# Recognizing a helical surface: a nanobody against a WXG100 protein

A helical surface that mixes charged and aromatic side chains poses a double problem. A binder must cover the nonpolar patches closely while supplying partners for the polar groups from which it strips water. The surface here belongs to a WXG100 family type VII secretion target from Nocardia, possibly one domain of the protein, and the binder is a 125-residue nanobody. All structures and binding effects described here are computational predictions, not measurements.

Target sequence: MSTADDLRQELHALSLERSRLRQIDVVLTDMLDAASAVQRSKGYVNDAAEREKLRHWDEVHASVWNEQWAASDRERDTFDRYFVESTAEARRRIASQSREVREISARVERSR

Starting nanobody: QVQLVESGGGVVQTGDSLMLSCTVSGHVFGFYPMGWFRQTPRKQREFVAAIRPFSGSTIYGNSVKGRFTVSRDNAKNMVYLRMNSLKPEDTAVYFCAVIGPPFAPYLRESNVAYWGQGTQVTVSS

Numbering runs sequentially along each chain and follows no antibody scheme. Substitutions are always in the nanobody, and each variant is compared with the baseline, the best design up to that point.

## Phe31Ile, Pro101Lys and Ala104Pro

Phe31, in CDR1, rests against target Gln39, Arg40 and Val45. In CDR3, Pro101 meets target Asp33, and Ala104 grazes target Trp65.

With all three replaced, predicted binding is weaker than that of the baseline. The variant has no reliable pose, so its contacts are unknown. Losing a ring and moving a proline could each disturb the fit.

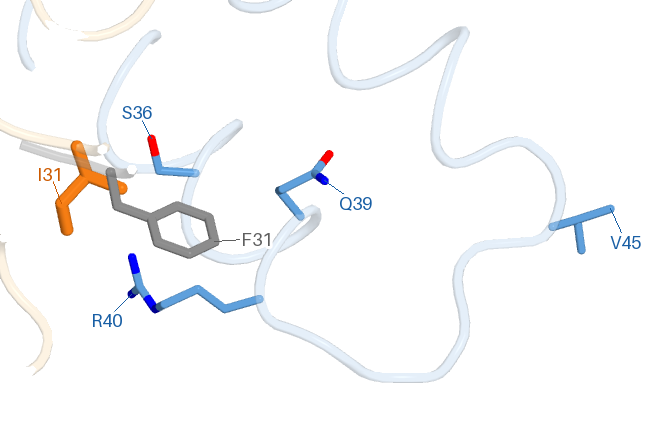
Phe31Ile near target Ser36, Gln39, Arg40 and Val45, with the old side chain gray, the new one orange and target residues blue. In every panel, a dashed line is a polar contact in that particular model; the text counts only contacts that most of the models share.

## Arg52Tyr, Ser55Asp and Leu107Val

In CDR2, Arg52 forms a salt bridge with target Asp58 and hydrogen bonds to its backbone and to target His61. Ser55 also hydrogen bonds to Asp58, while Leu107 of CDR3 lies against target Trp69.

The predicted effect is strongly unfavorable, and no dependable pose emerges. Removing a positive charge and adding a negative one beside target Asp58 and Glu59 is a plausible cause, although the shorter valine may contribute.

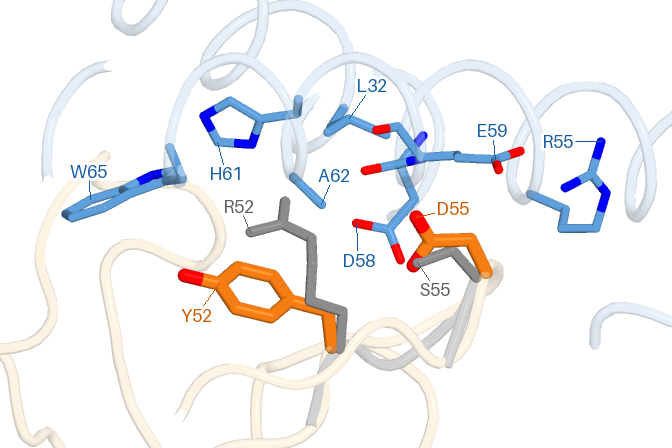
Arg52Tyr and Ser55Asp, overlaid on the earlier pose, near target Asp58, Glu59 and His61.

## Phe103Trp

Phe103, in CDR3, makes only glancing contact with target Trp65.

With tryptophan here, predicted binding deteriorates sharply. The model cannot place the variant with confidence. The larger ring may be hard to accommodate, but the slight original contact does not explain so large a loss.

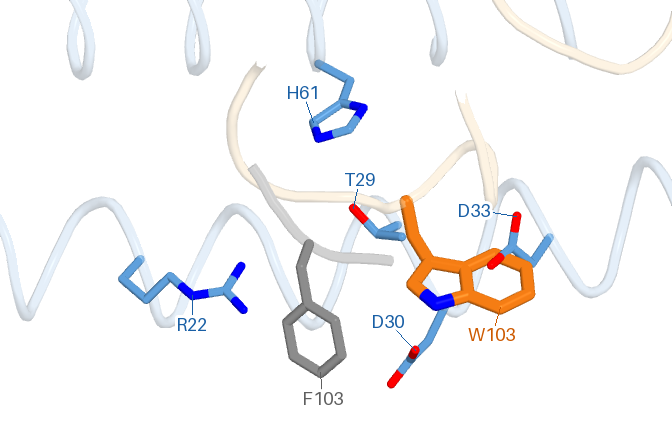
Phe103Trp, overlaid on the earlier pose, near target Thr29, Asp33 and His61.

## Ile59Phe

Ile59, in CDR2, leans on target Trp69.

The computed verdict on phenylalanine is a gain, and this variant becomes the baseline. The new ring lies against target Ala62, Trp65 and Asn66, probably covering the helix more fully than a branched chain can. Nanobody Pro33 now reaches Trp65, Pro105 moves from Trp65 to target Gln68, and framework Asn62 loses contact with Trp69.

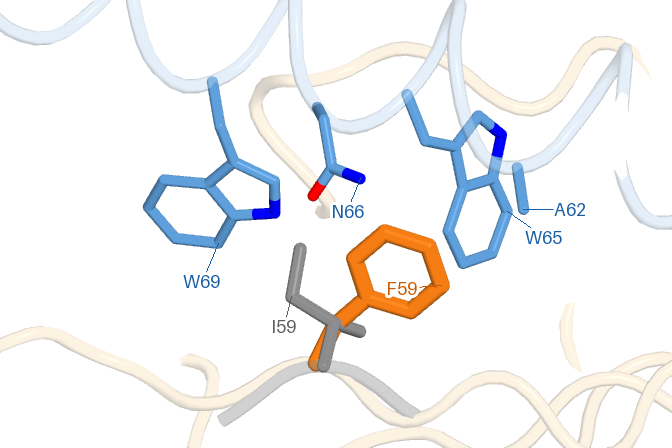
Ile59Phe among target Ala62, Trp65, Asn66 and Trp69.

## Phe103Lys

In the new baseline, Phe103 sits against target Thr29, His61 and Trp65.

The modeled complex suggests that lysine leaves binding about the same, and the baseline stands. Lys103 finds no lasting partner, and Pro105 leaves target Gln68. The ring's contacts appear dispensable, at least when a flexible, readily solvated chain replaces it.

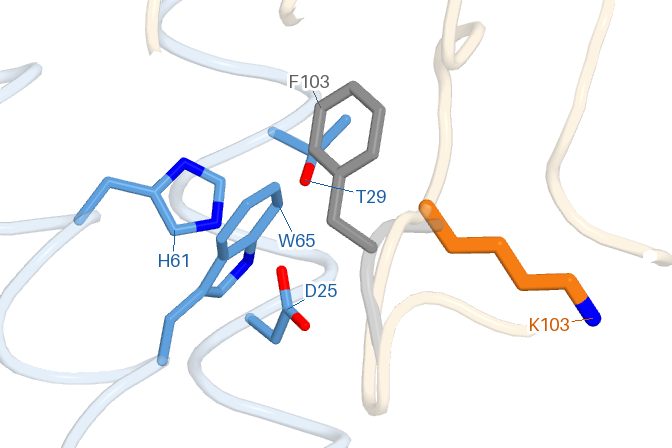
Phe103Lys near target Asp25, Thr29, His61 and Trp65.

## Phe54Asp, Phe59Trp and Leu107Ile

Phe54, in CDR2, touches target Leu54 and Asp58, hydrogen bonding to the latter through the backbone. Phe59 covers target Ala62, Trp65 and Asn66, and Leu107 spans target Trp65 and Trp69.

This variant is predicted to bind far more weakly than the baseline, and its pose is unresolved. A carboxylate near target Asp58 could be repelled, but the two altered shapes beside the tryptophans are also suspects.

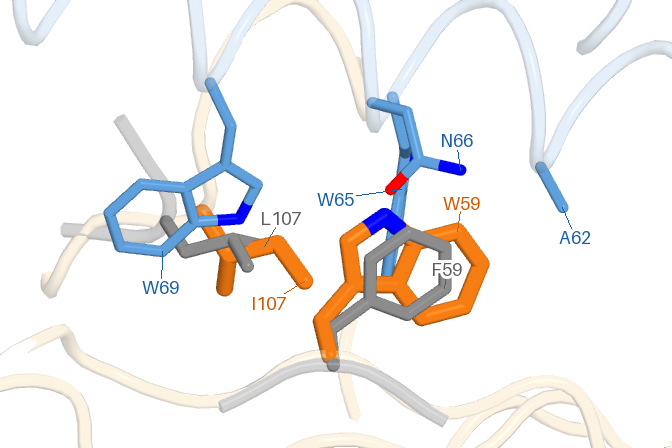
Phe59Trp and Leu107Ile, overlaid on the earlier pose, near target Ala62, Trp65, Asn66 and Trp69.

## Pro53Ile, Ser57Asp and Ala104Val

These residues only brush the target: Pro53 and Ser57 of CDR2 at Asp58 and Ala62 respectively, and Ala104 at Asp25.

The computed effect is highly unfavorable, with no trustworthy pose. Such light contacts do not account for it. The proline may hold CDR2 in shape, or the added charge and bulk may fit poorly.

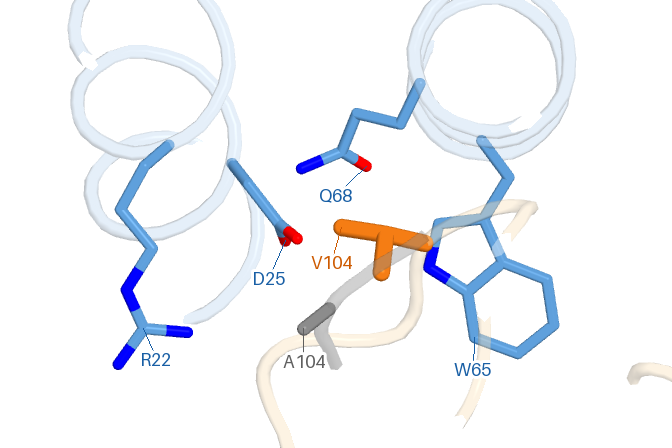
Ala104Val, overlaid on the earlier pose, near target Arg22, Asp25, Trp65 and Gln68.

## Phe103Leu

Here leucine replaces the ring that contacts target Thr29, His61 and Trp65.

Predicted binding falls steeply. Leu103 keeps only His61, yet lost contact cannot be the whole reason, since lysine keeps none and is tolerated. Neither size nor hydrophobicity alone explains the results for tryptophan, lysine and leucine.

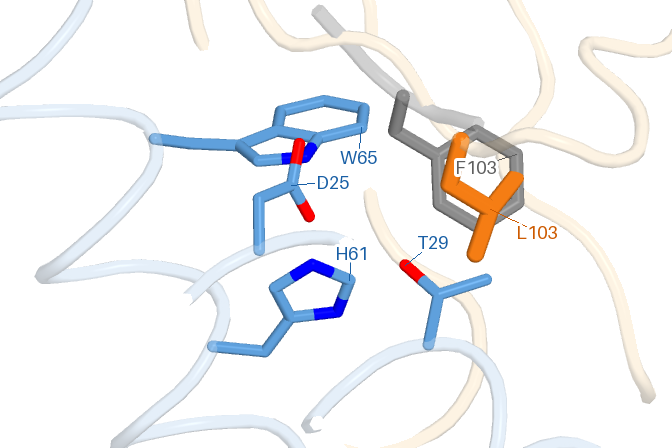
Phe103Leu near target Asp25, Thr29, His61 and Trp65.

## Pro105Asp

Pro105, in CDR3, rests on target Gln68.

The predicted verdict on aspartate is neutral, so the baseline is retained. Asp105 forms a salt bridge with target Arg22. An exposed ion pair competes with water, and its benefit may merely offset the loss of proline's contact and rigidity.

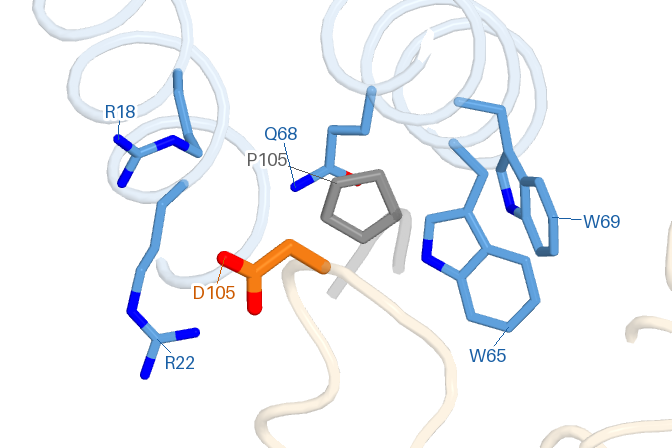
Pro105Asp near target Arg18, Arg22 and Gln68.

## Phe59Tyr, Ile99Tyr and Pro102Val

Phe59 lies on target Ala62, Trp65 and Asn66. In CDR3, Ile99 skims target Trp65, and Pro102 skims target Val26.

Modeling suggests that these substitutions greatly loosen binding, and it yields no convincing pose. An added hydroxyl and a new ring might crowd Trp65, though their effects cannot be separated from the loss of proline.

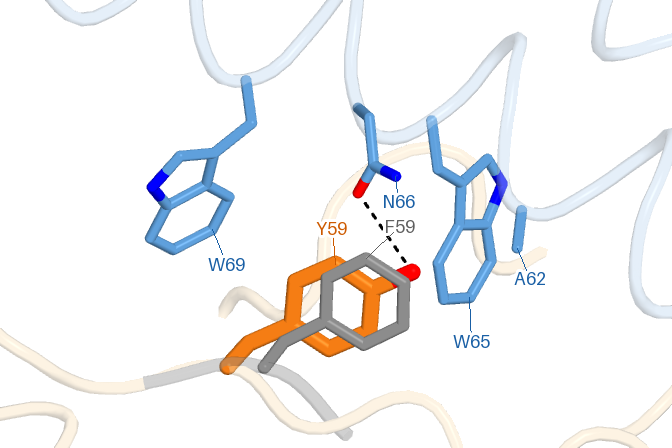
Phe59Tyr near target Ala62, Trp65, Asn66 and Trp69.

## Pro53His, Pro102Tyr and Tyr106Arg

Pro53 and Pro102 lie at the fringes of target Asp58 and Val26 respectively. Tyr106, in CDR3, has no persistent contact.

The variant's predicted binding is much weaker than the baseline's. His53 and Tyr102 make only marginal contacts, and Arg106 approaches the like charge of target Arg76. Pro101 gains a backbone hydrogen bond to target Thr29, while Phe31 loses target Arg40. Repulsion and the removal of two prolines may both contribute.

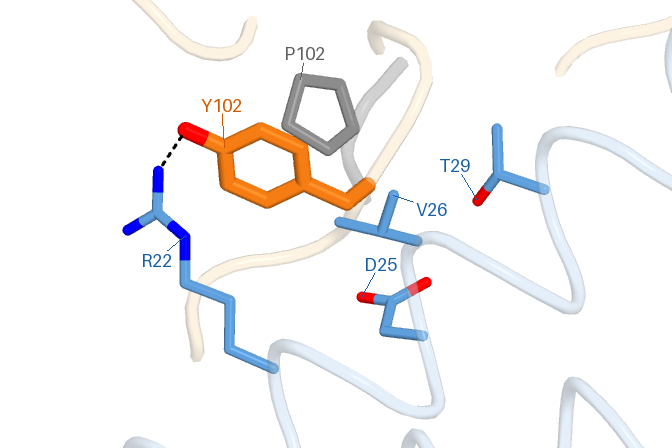
Pro102Tyr near target Arg22, Asp25, Val26 and Thr29.

## Phe31Val

Phe31 spreads across target Gln39, Arg40, Gly43 and Tyr44.

The predicted effect of valine is unfavorable. It touches target Gly43 and Val45, and the nanobody shifts. Nanobody His27, Tyr32 and Phe54 gain contacts, but Pro33, Phe47 and Ser55 lose their packing on target Trp65, Trp69 and Asp58 respectively. The phenyl ring seems to help position the whole interface.

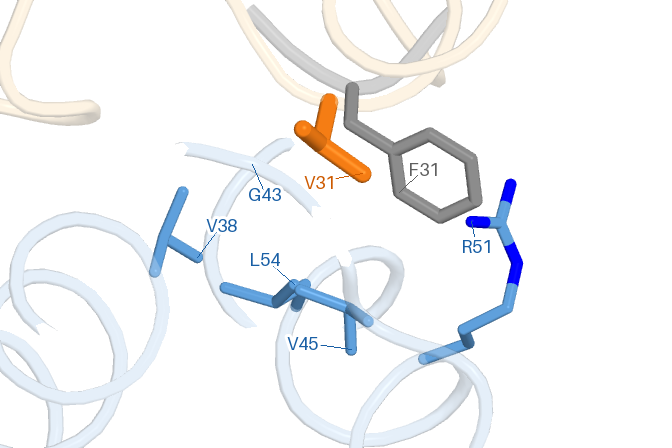
Phe31Val, with the earlier nanobody overlaid on the new pose, near target Val38, Gly43 and Val45.

## Phe31Tyr

Tyrosine adds a hydroxyl to the ring lying on target Gln39, Arg40, Gly43 and Tyr44.

Computed binding worsens greatly. Tyr31 contacts target Ser36 and Arg40, giving up the other partners. Together with valine, this suggests a site that suits a broad nonpolar ring but accommodates a polar tip poorly.

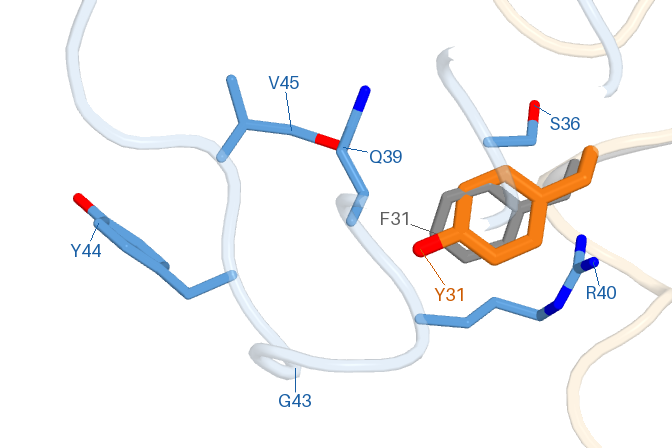
Phe31Tyr among target Ser36, Gln39, Arg40, Gly43, Tyr44 and Val45.

## Phe103Lys, Pro105Asp and Asn111Ser

All three positions are in CDR3. Phe103 contacts target Thr29, His61 and Trp65, Pro105 contacts target Gln68, and Asn111 has no regular partner.

The modeled verdict is a gain, and all three substitutions enter the baseline. Asp105 pairs with target Arg18, Lys103 grazes target Arg22, and Ser111 makes no lasting contact. Ile99 settles on Trp65, while Tyr106 gains Gln68 and a hydrogen bond to the Trp65 backbone. The loop appears to rearrange. The first two substitutions are each neutral alone, so they may cooperate, or the serine may matter indirectly.

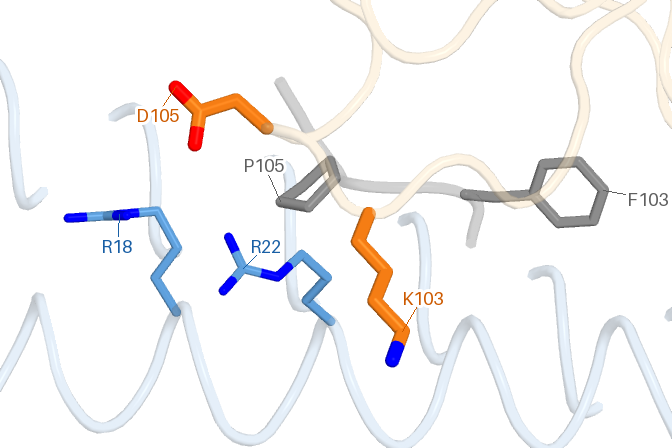
Phe103Lys and Pro105Asp, with the earlier nanobody overlaid on the new pose, near target Arg18 and Arg22.

## Tyr106Gly

Tyr106 now lies against target Trp65, Gln68 and Trp69 and hydrogen bonds to the Trp65 backbone.

The model suggests that glycine loosens binding. Gly106 holds no contact, and Phe59 loses target Asn66. In this loop arrangement, apparently, nothing compensates for the missing ring.

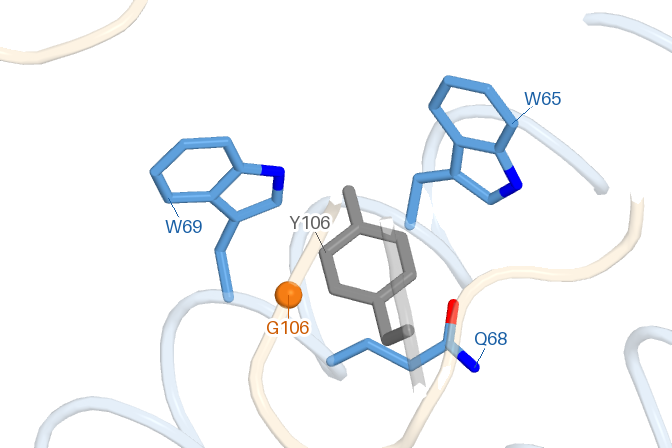
Tyr106Gly near target Trp65, Gln68 and Trp69.

## Phe31Glu, Arg52Gln and Phe54Asp

Phe31 covers a patch running from target Ser36 to Val45. Arg52 pairs with target Asp58 and hydrogen bonds to target His61, and Phe54 meets target Leu32, Leu54 and Asp58.

Binding of this variant is predicted to be far weaker, with no credible pose. Two rings become carboxylates and a salt bridge partner disappears, so both packing and charge complementarity probably suffer.

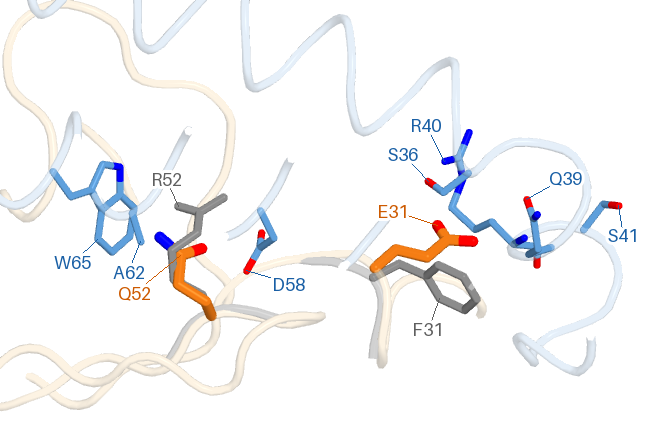
Arg52Gln and Phe31Glu, overlaid on the earlier pose, near target Gln39, Arg40, Asp58 and Trp65.

## Ser57Ala, Pro102Gly and Tyr106Gly

Ser57 brushes target Ala62, and Pro102 has no stable partner. Tyr106 lies on target Trp65, Gln68 and Trp69.

The predicted effect is favorable, and the variant becomes the baseline. Ala57 remains peripheral, but Gly102 and Gly106 make backbone hydrogen bonds to target Asp33 and Asp25 respectively. Ala104 also meets Asp25, and Tyr32 gains target Leu32 and Ser36 while losing Arg40. Phe31 gives up target Arg40 and Gly43.

Because Tyr106Gly alone is predicted to weaken binding, its effect depends on the accompanying substitutions. Two glycines may let CDR3 bring its backbone to the acidic side chains, although a role for Ala57 cannot be excluded.

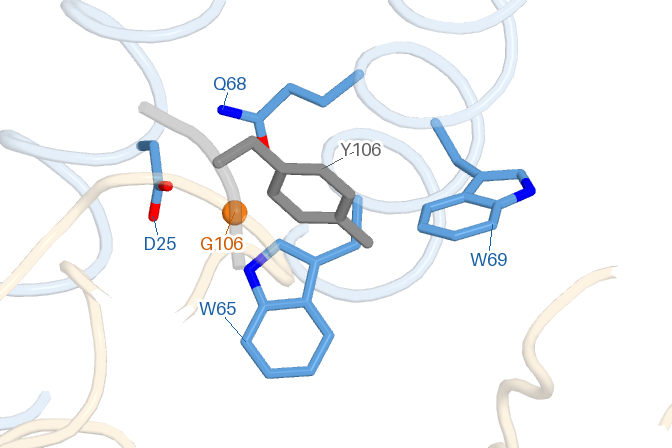
Tyr106Gly near target Asp25, Trp65, Gln68 and Trp69.

## What the target asks of a binder

The best design carries Ser57Ala, Ile59Phe, Pro102Gly, Phe103Lys, Pro105Asp, Tyr106Gly and Asn111Ser. It has a confidently modeled interface and is predicted to bind far better than the starting nanobody.

Final sequence: QVQLVESGGGVVQTGDSLMLSCTVSGHVFGFYPMGWFRQTPRKQREFVAAIRPFSGATFYGNSVKGRFTVSRDNAKNMVYLRMNSLKPEDTAVYFCAVIGPGKADGLRESSVAYWGQGTQVTVSS

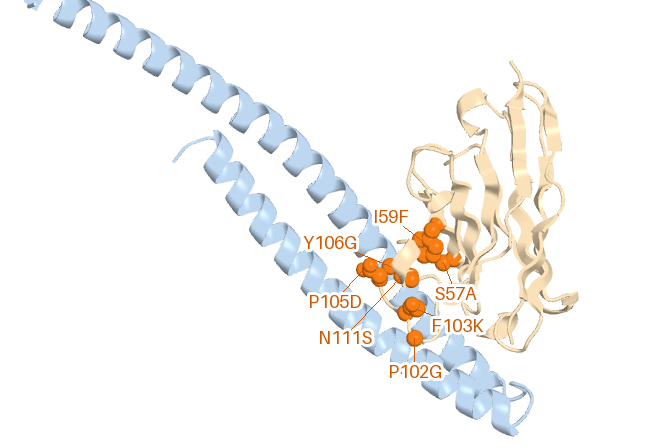
The whole final complex, with the target pale blue, the nanobody pale orange and side chains that differ from the start shown as orange spheres.

The predictions favor nonpolar cover for target Trp65 and Trp69, supplied by nanobody Pro33, Phe47, Phe59, Ile99 and Leu107. Phenylalanine at 59 is the one substitution predicted to help on its own. At position 31, phenylalanine is preferred to valine or tyrosine against target Ser36, Gln39 and Val45.

Around target Asp58, the models favor retaining the positive charge of Arg52, the hydrogen bonding of Ser55 and the ring of Phe54, though these are changed only in combinations. In CDR3, they favor glycines at 102 and 106 in the company of Ala57, with backbone hydrogen bonds to target Asp33 and Asp25, and an aspartate at 105 that ends up paired with target Arg22.

The predictions argue against leucine or tryptophan at 103 and against removing Tyr106 alone. More tentatively, they disfavor added acids in CDR2, replacement of Pro53, and an arginine at 106 close to target Arg76. Preferences in CDR3 appear to depend on the rest of the loop, so its substitutions are best judged together.